The target is a DUF2017 domain-containing protein from Microcella, or possibly one domain of it. Its binding site is mostly helical, with leucine, isoleucine, valine and tryptophan side chains set among polar and charged ones, many of them acidic.

Target sequence: MRVSAASAEQAADGVLGTVRVEVEEARILASLADQLQALLADALETGTERDGALGRLLPDAYRHDPELADEWRQLSRRGLVDRKIGFARTLSTALAPIAAASAAADVALTEAEALDWVRGVGDLRLVIAERMGIIVDGDEGTFAEPGLRDVYDWLAWLQDSLVRLLEESDDARRAAEAR

Starting nanobody sequence: EVQLVESGGGVVQPGGSLRLSCAASGFTDPLTLIYWYRQAAGIERELIASIMGRRFTRYVDSVKGRFTISRDNSENTMYLQMNSLRAEDTGLYYCARVSDPNLLLAAPSLLDLLYWGQGTLVTVSS

The predicted pose of the binder on its target:
């Protein structure tokens, strides 16, 4: 997988950058994105207690306010679930054609699509971290179950690469406006 | 039928080299998450190297710079090139592959999703 900034012609068409995706990478990431959507949809039916990753993905912002109606808590959670499913769907929709193909392809991303990818990949990393039993926040060298470490690190690299593209685009826009 | 068969183990002196092979057959998707584990006597299997797809590789610190995982593009064969071997590298070496990537987030442990080979013995003795 390779992340590249848009050419001048692509940037004129609203493209932030491109991701070169191999078939096997698309299969894994589309599958993870589909699994995340299923996990989030299940949270609407069964709540968050069955899976520790759901508690991290869907924090109760009102957990310390016993007087707030349960209706408001459920509406907030549903809204967050719907947004997170949307981010994961942006990933799976873009990658599904490549996962079904016989060759690598480029995915052109707008700024909005790149943000969706950053958020969806972040959510995937949170679930995988929970599955691996990461014990110390920010200590990427300590895992209880290291078997998914390369998937976790690969997703970290992808997220960091997309964040850098977004930062570079903002810097370029600010520089042009200062003229 | 899915199968993983390791080969290339043997007896070698410290500082020597071995090349392990893992032949995969019966898989419909040849390009998945693949691992090398080793097991010394009296301890649990430890992950030593992994490859995702063709080129995303990872190593534990104890083998980094000495071991190289690779894949044959034309065949379902994985390799572990082991250089500068040490006595502590002695053990059974297993290749393993994720059986179904659609279960990666559902399973309580990755080890429950792996197809395992039978292992090949590496002995490093002075």
């Amino acid at each position: 997988m390779r992340v590249s900034a848009a050419s001048a012609e692509q940037a004129a068409d609203g493209v932030l950058g491109t991701v070169r995706v191999e078939v096997e990478e698309a299969r894994i990431l589309a599958s993870l994105a589909d699994q995340l959507q299923a996990l989030l949809a299940d949270a609407l039916e069964t709540g968050t207690e069955r899976d520790g990753a759901l508690g991290r993905l869907l924090p109760d912002a009102y957990r310390h306010d016993p007087e707030l109606a349960d209706e408001w808590r459920q509406l907030s959670r549903r809204g967050l679930v719907d947004r997170k499913i949307g981010f994961a769907r942006t990933l799976s929709t873009a990658l599904a054609p490549i996962a079904a193909a016989s060759a690598a392809a480029d995915v052109a991303l707008t700024e909005a699509e790149a943000l969706d990818w950053v958020r969806g990949v972040g959510d995937l990393r949170l679930v995988i971290a929970e599955r691996m039993g990461i014990i110390v926040d920010g200590d990427e060298g300590t895992f209880a179950e290291p078997g998914l470490r390369d998937v976790y690190d690969w997703l970290a690299w992808l997220q960091d690469s997309l964040v850098r593209l977004l930062e570079e685009s903002d810097d370029a826009r600010r520089a042009a406006e200062a003229r | 039928e899915v199968q993983l068969v390791e080969s290339g183990g043997g007896v070698v002196q410290p500082g020597g080299s071995l090349r392990l092979s893992c032949a995969a057959s019966g898989f419909t998707d040849p390009l998945t998450l693949i691992y090398w584990y080793r097991q010394a006597a009296g301890i649990e299997r430890e992950l030593i190297a992994s490859i995702m797809g063709r080129r995303f590789t990872r190593y534990v610190d104890s083998v980094k710079g000495r071991f190289t995982i690779s894949r044959d593009n034309s065949e379902n064969t994985m390799y572990l090139q082991m250089n500068s071997l040490r006595a502590e590298d002695t053990g059974l070496y297993y290749c393993a592959r994720v059986s179904d990537p659609n279960l990666l987030l559902a399973a309580p442990s990755l080890l429950d999703l792996l197809y395992w080979g039978q292992g090949t013995l590496v002995t490093v003795s002075s």

The nanobody meets this site mainly through its binding loops, CDR1, CDR2 and CDR3. Each variant is ranked against the working design, the best one so far. All structures and binding outcomes are computed predictions rather than measurements.

## Trial 1: Ser50Thr + Leu105Phe

Ser50 in CDR2 hydrogen-bonds to target Asp150. Leu105 in CDR3 rests against target Leu32, Gln35 and Val127, while its backbone hydrogen-bonds to Gln35 and Arg131. By the model, the variant is far less likely to bind. It cannot be placed reliably on the target. Either larger side chain could crowd its neighbours, but their effects are not separable.

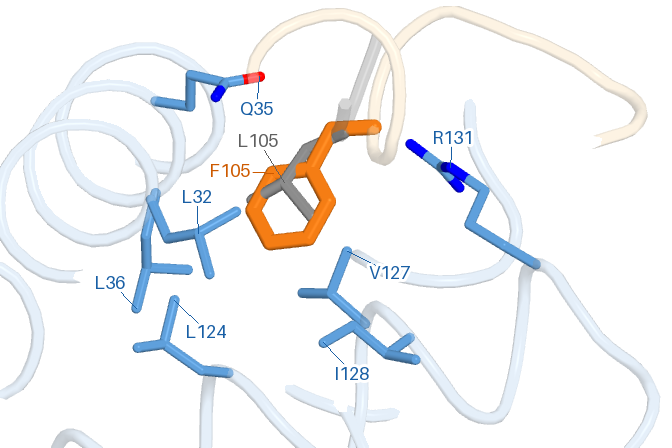
Leu105Phe is shown with the old side chain gray, the new one orange and target residues blue, including Leu32, Gln35 and Val127. The close-ups each come from a single predicted structure, whose polar contacts are dashed; a bond that most other predictions lack is treated as absent in the text.

## Trial 2: Leu105Val

Binder Leu105, touching target Leu32, Gln35 and Val127, now changes alone. The model makes binding less likely and gives no dependable pose. Valine is hydrophobic but shorter, and branches next to the backbone, so reach or shape probably matters here.

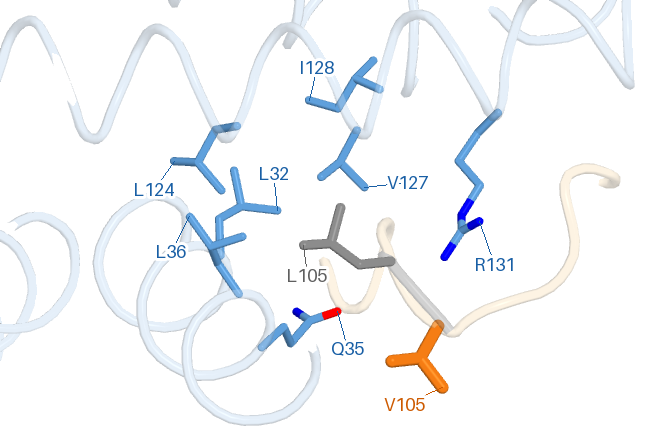
Leu105Val is shown with target Leu32, Gln35, Val127 and Arg131.

## Trial 3: Leu33Thr + Arg54Pro

Leu33 in CDR1 contacts target Val151, and Arg54 in CDR2 grazes target Glu24. Predicted binding becomes much less likely, and the placement is uncertain. Threonine may give up hydrophobic contact, or proline may distort CDR2.

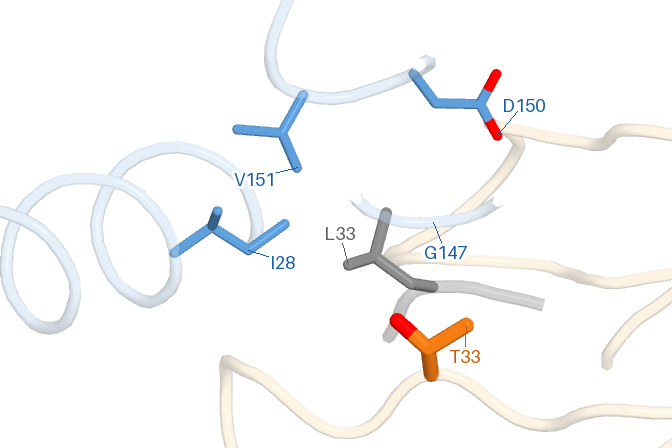
Leu33Thr appears beside target Ile28, Gly147, Asp150 and Val151.

## Trial 4: Leu105Ile + Leu110Arg

In CDR3, Leu105 sits against target Leu32, Gln35 and Val127. Binder Leu110 lies over target Gly147 and Leu148, its backbone hydrogen-bonded to Glu145. This pair is less likely to bind, by the model. With no trustworthy pose, altered branching at 105 and a charge near target Leu148 both remain possible causes.

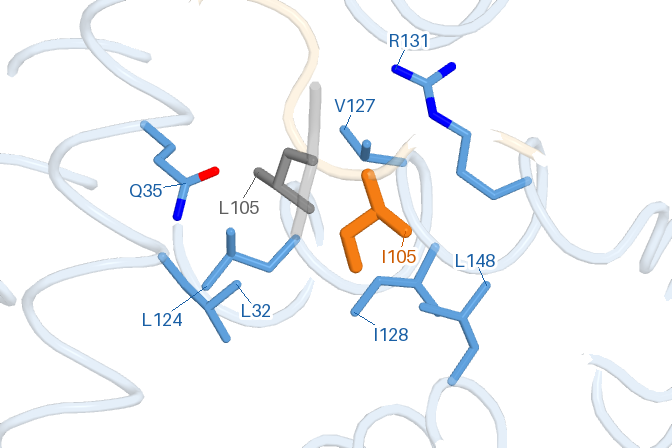
Leu105Ile is drawn with target Leu32, Gln35, Val127 and Leu148.

## Trial 5: Leu105Gln

A polar amide replaces the binder leucine that touches target Leu32, Gln35 and Val127. The modelled likelihood of binding falls, and no clear pose emerges. Glutamine has enough length, but burying its amide among hydrophobic residues is probably costly.

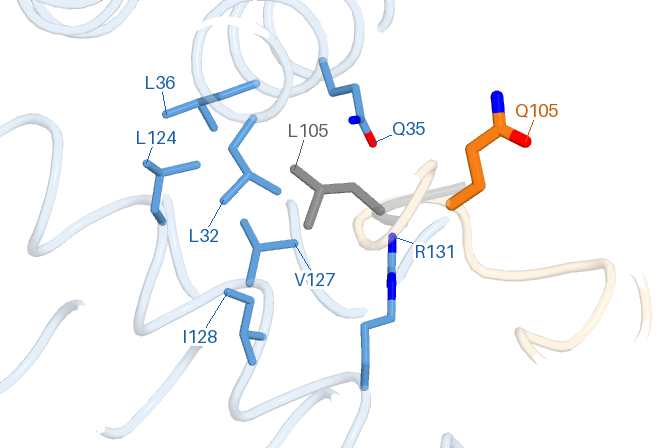
Leu105Gln appears with target Leu32, Gln35, Val127 and Ile128.

## Trial 6: Asp29Gln + Asn102Gln

Asp29 in CDR1 forms a salt bridge with target Arg27. Asn102 in CDR3 hydrogen-bonds to target Ser31 and, through its backbone, to Gln35. The model finds the variant about as likely to bind, and it is not kept.

Binder Gln29 only brushes target Arg27, which binder Pro30 now contacts. Binder Gln102 rests on target Ser31 and makes backbone hydrogen bonds to Ser31 and Gln35, while binder Leu110 loses contact with target Leu148. Gains and losses may cancel.

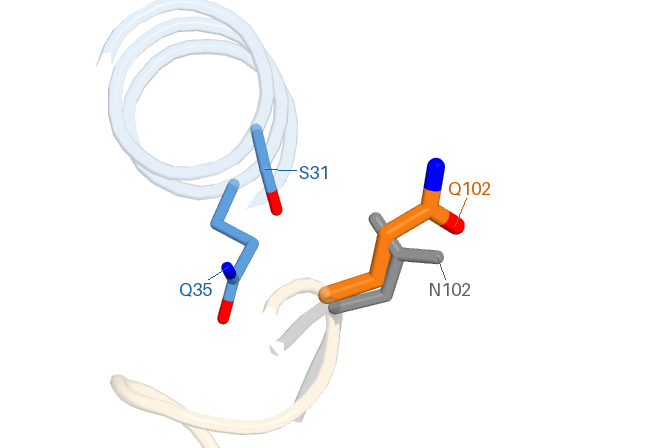
Asn102Gln is shown beside target Ser31 and Gln35.

## Trial 7: Ala107Gln

Ala107 in CDR3 makes only marginal contact with target Arg131. With glutamine, the nanobody is predicted to be less likely to bind. No reliable pose is available to explain this, though the loop may need a small residue here.

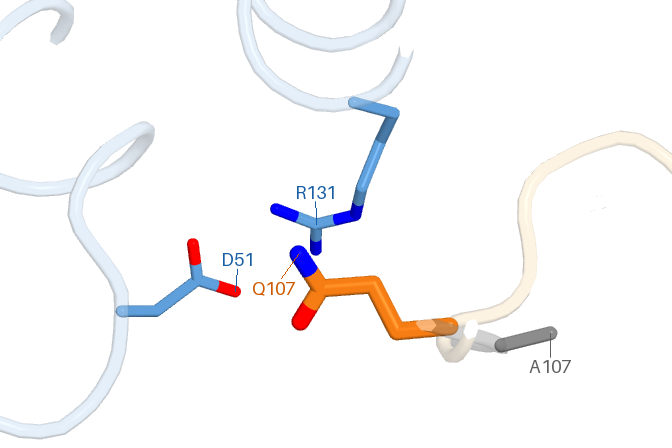
Ala107Gln is laid onto the earlier design's pose, with target Asp51 and Arg131 drawn.

## Trial 8: Pro101Ile

Pro101 in CDR3 hydrogen-bonds through its backbone to target Ser31 and Gln35. By the model, this substitution makes binding far more likely, and the variant becomes the working design.

Ile101 keeps those bonds and adds packing against target Arg27 and Ser31. Binder Pro30 also settles against Arg27. The larger side chain probably covers helix surface that proline leaves open, and removing the ring may let the loop adjust.

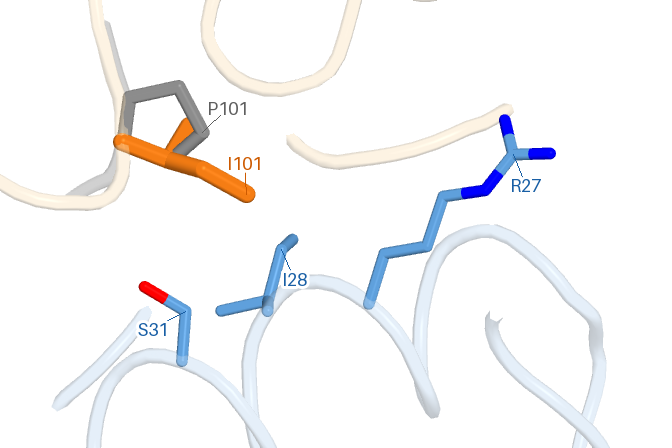
Pro101Ile is drawn with target Arg27, Ile28 and Ser31.

## Trial 9: Arg54Val + Leu105Gly

Binder Arg54 lightly touches target Glu24, while binder Leu105 supplies packing around target Leu32 and backbone hydrogen bonds to Gln35 and Arg131. The model rates this variant far less likely to bind.

The pose shifts. Val54 meets target Glu22, Gly105 scarcely reaches target Arg131, and binder Leu33 moves from target Val151 to Gly147. Losing the leucine is a plausible cause, although the valine may contribute.

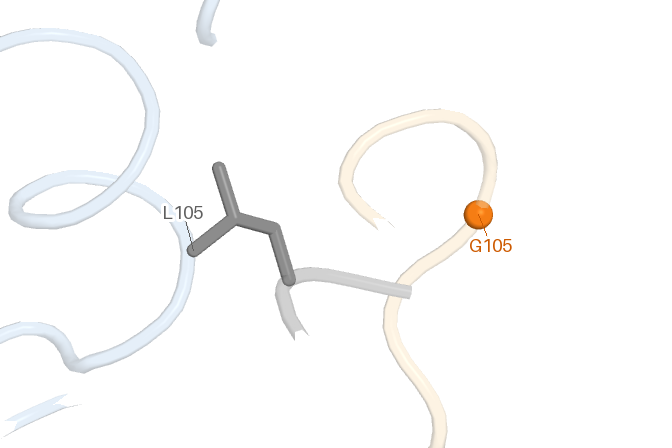
Leu105Gly is shown with the old binder laid onto the new pose and no target residue close enough to draw.

## Trial 10: Leu103Glu

Leu103 in CDR3 just grazes target Gln35. The predicted chance of binding is essentially unchanged, so leucine stays. Glu103 is equally peripheral, and binder Thr32 picks up a contact with target Glu24. Position 103 probably has enough exposure to water to tolerate a charge.

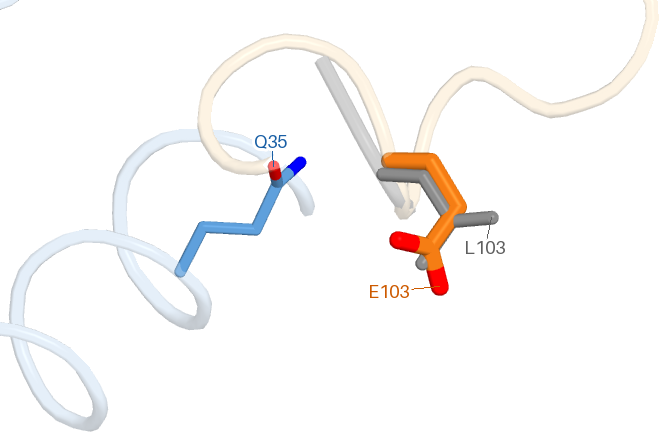
Leu103Glu appears next to target Gln35.

## Trial 11: Met52Ile

Met52 in CDR2 lies against target Ile28, Val151 and Trp154. The variant is more likely to bind, by the model, and Met52Ile is carried forward.

Ile52 retains target Val151 and Trp154 and trades Ile28 for Asp150, which binder Phe56 releases. Binder Leu33 takes up target Ile28, binder Thr32 contacts target Glu24, and binder Tyr35 hydrogen-bonds to target Asp150. A more compact, less flexible side chain may help the surrounding residues fit.

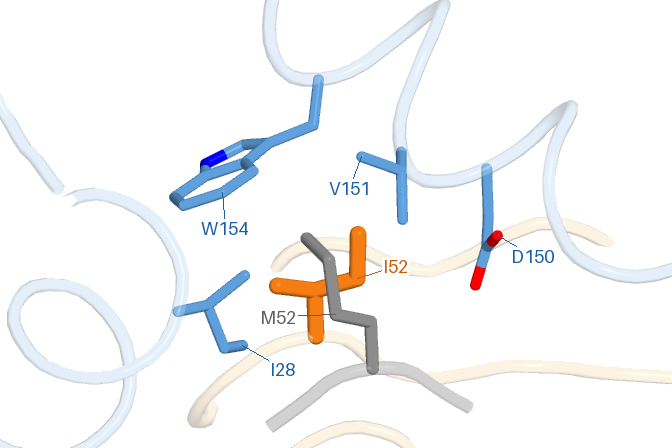
Met52Ile is shown among target Ile28, Asp150, Val151 and Trp154.

## Trial 12: Leu105Asp

In the working design, Leu105 contacts target Ile128 as well as Leu32, Gln35 and Val127. Aspartate leaves the nanobody less likely to bind in the model. Asp105 loses that packing and its backbone hydrogen bonds, keeping only a faint contact with target Arg131. A short, charged side chain seems poorly suited to this hydrophobic patch, even with an arginine nearby.

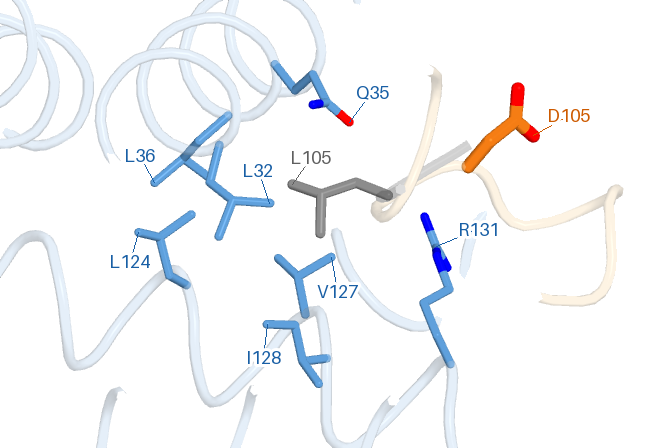
Leu105Asp is drawn with target Leu32, Val127, Ile128 and Arg131.

## Trial 13: Arg55Asp + Leu104Ile

Arg55 in CDR2 has no consistent target contact. Leu104 in CDR3 touches target Leu32, its backbone hydrogen-bonded to Gln35. The model judges binding more likely, and both substitutions enter the working design.

Ile104 keeps the same contacts, while Asp55 sits near the like charge of target Glu25. Binder Tyr35 switches its hydrogen bond from target Asp150 to the Gly147 backbone, and binder Arg58 no longer lies against target Arg149. Relief of that repulsion might help, but the local contacts do not explain the gain, and neither substitution can be credited alone.

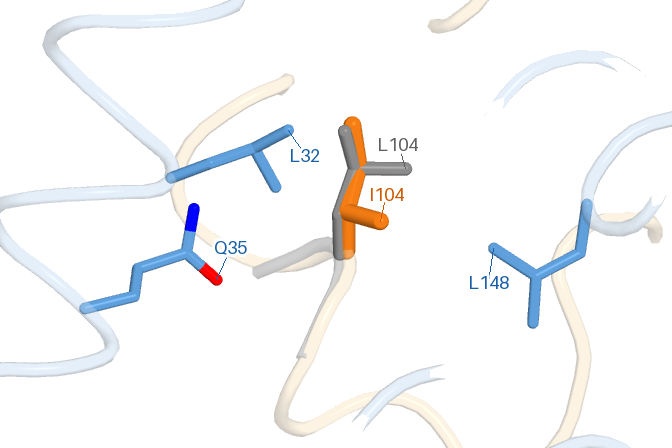
Leu104Ile appears with target Leu32, Gln35 and Leu148.

## Trial 14: Ile104Val

Binder Ile104 rests on target Leu32 and makes a backbone hydrogen bond to Gln35. Binding is predicted to be about equally likely, and isoleucine is retained. Valine preserves both interactions, suggesting that the extra carbon adds little.

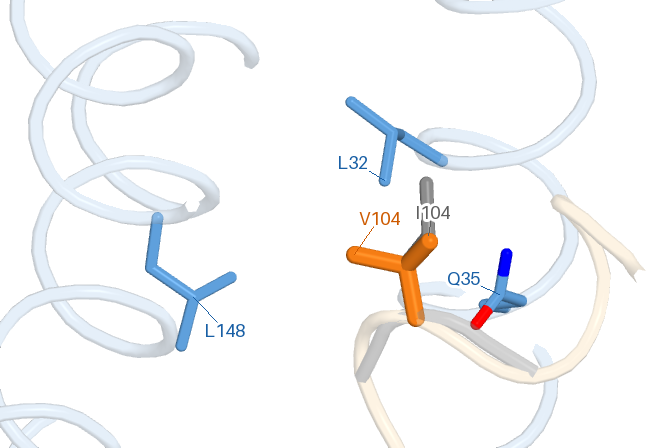
Ile104Val is shown beside target Leu32, Gln35 and Leu148.

## Trial 15: Arg54Glu

Binder Arg54 now lies against target Glu22 in a salt bridge, and its backbone hydrogen-bonds to target Glu25. Reversing the charge leaves the modelled likelihood of binding about the same, and arginine stays. Glu54 still touches target Glu22 despite their like charges. The contacts do not explain this tolerance, though water may screen the pair.

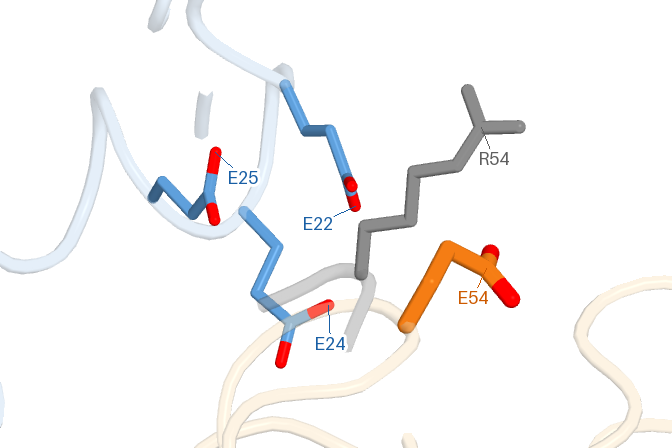
Arg54Glu is drawn with target Glu22, Glu24 and Glu25.

## Trial 16: Thr32Pro

Thr32 in CDR1 contacts target Glu24 and Ile28. By the model, the variant is neither clearly more nor less likely to bind, and it is not carried forward. Pro32 keeps only the Ile28 contact, so touching Glu24 from here may matter little.

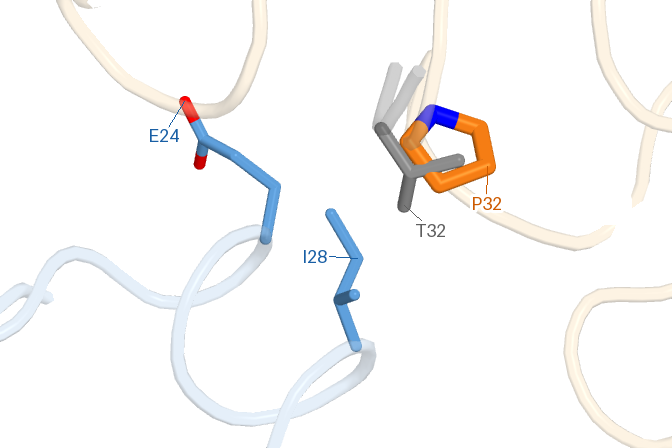
Thr32Pro appears beside target Glu24 and Ile28.

## Final design

The best design carries Met52Ile + Arg55Asp + Pro101Ile + Leu104Ile. By the model, it is far more likely to bind than the start, and its interface is predicted with confidence.

Final sequence: EVQLVESGGGVVQPGGSLRLSCAASGFTDPLTLIYWYRQAAGIERELIASIIGRDFTRYVDSVKGRFTISRDNSENTMYLQMNSLRAEDTGLYYCARVSDINLILAAPSLLDLLYWGQGTLVTVSS

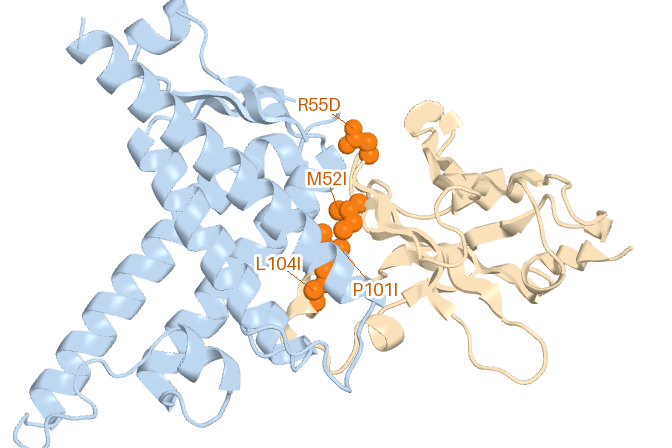
The whole complex shows the target in pale blue, the binder in pale orange and side chains that differ from the start as orange spheres.

## What the predictions favor

In CDR3, the predictions favor hydrophobic side chains on a backbone that hydrogen-bonds to target Ser31, Gln35 and Arg131. Isoleucine at 101, against target Arg27 and Ser31, gives the largest predicted gain. Leucine at 105 suits the patch formed by target Leu32, Val127 and Ile128, while 104 accepts isoleucine or valine.

In CDR2, they prefer isoleucine to methionine at 52, against target Val151 and Trp154. Binder Leu33 and Phe56 extend that packing, bordered by binder Ser50 hydrogen-bonding to target Asp150 and binder Arg58 pairing with target Asp153, although none of these is varied alone. Binder Asp55 is supported only together with Ile104.

Binder positions 32, 54 and 103 tolerate proline, glutamate and glutamate respectively, and 29 and 102 jointly tolerate glutamine, so a modelled salt bridge is not always needed. The predictions argue against shortening binder Leu105 or making it polar or charged, against glutamine at 107, and against Leu33Thr + Arg54Pro. Every paired substitution that removes Leu105 is also disfavored.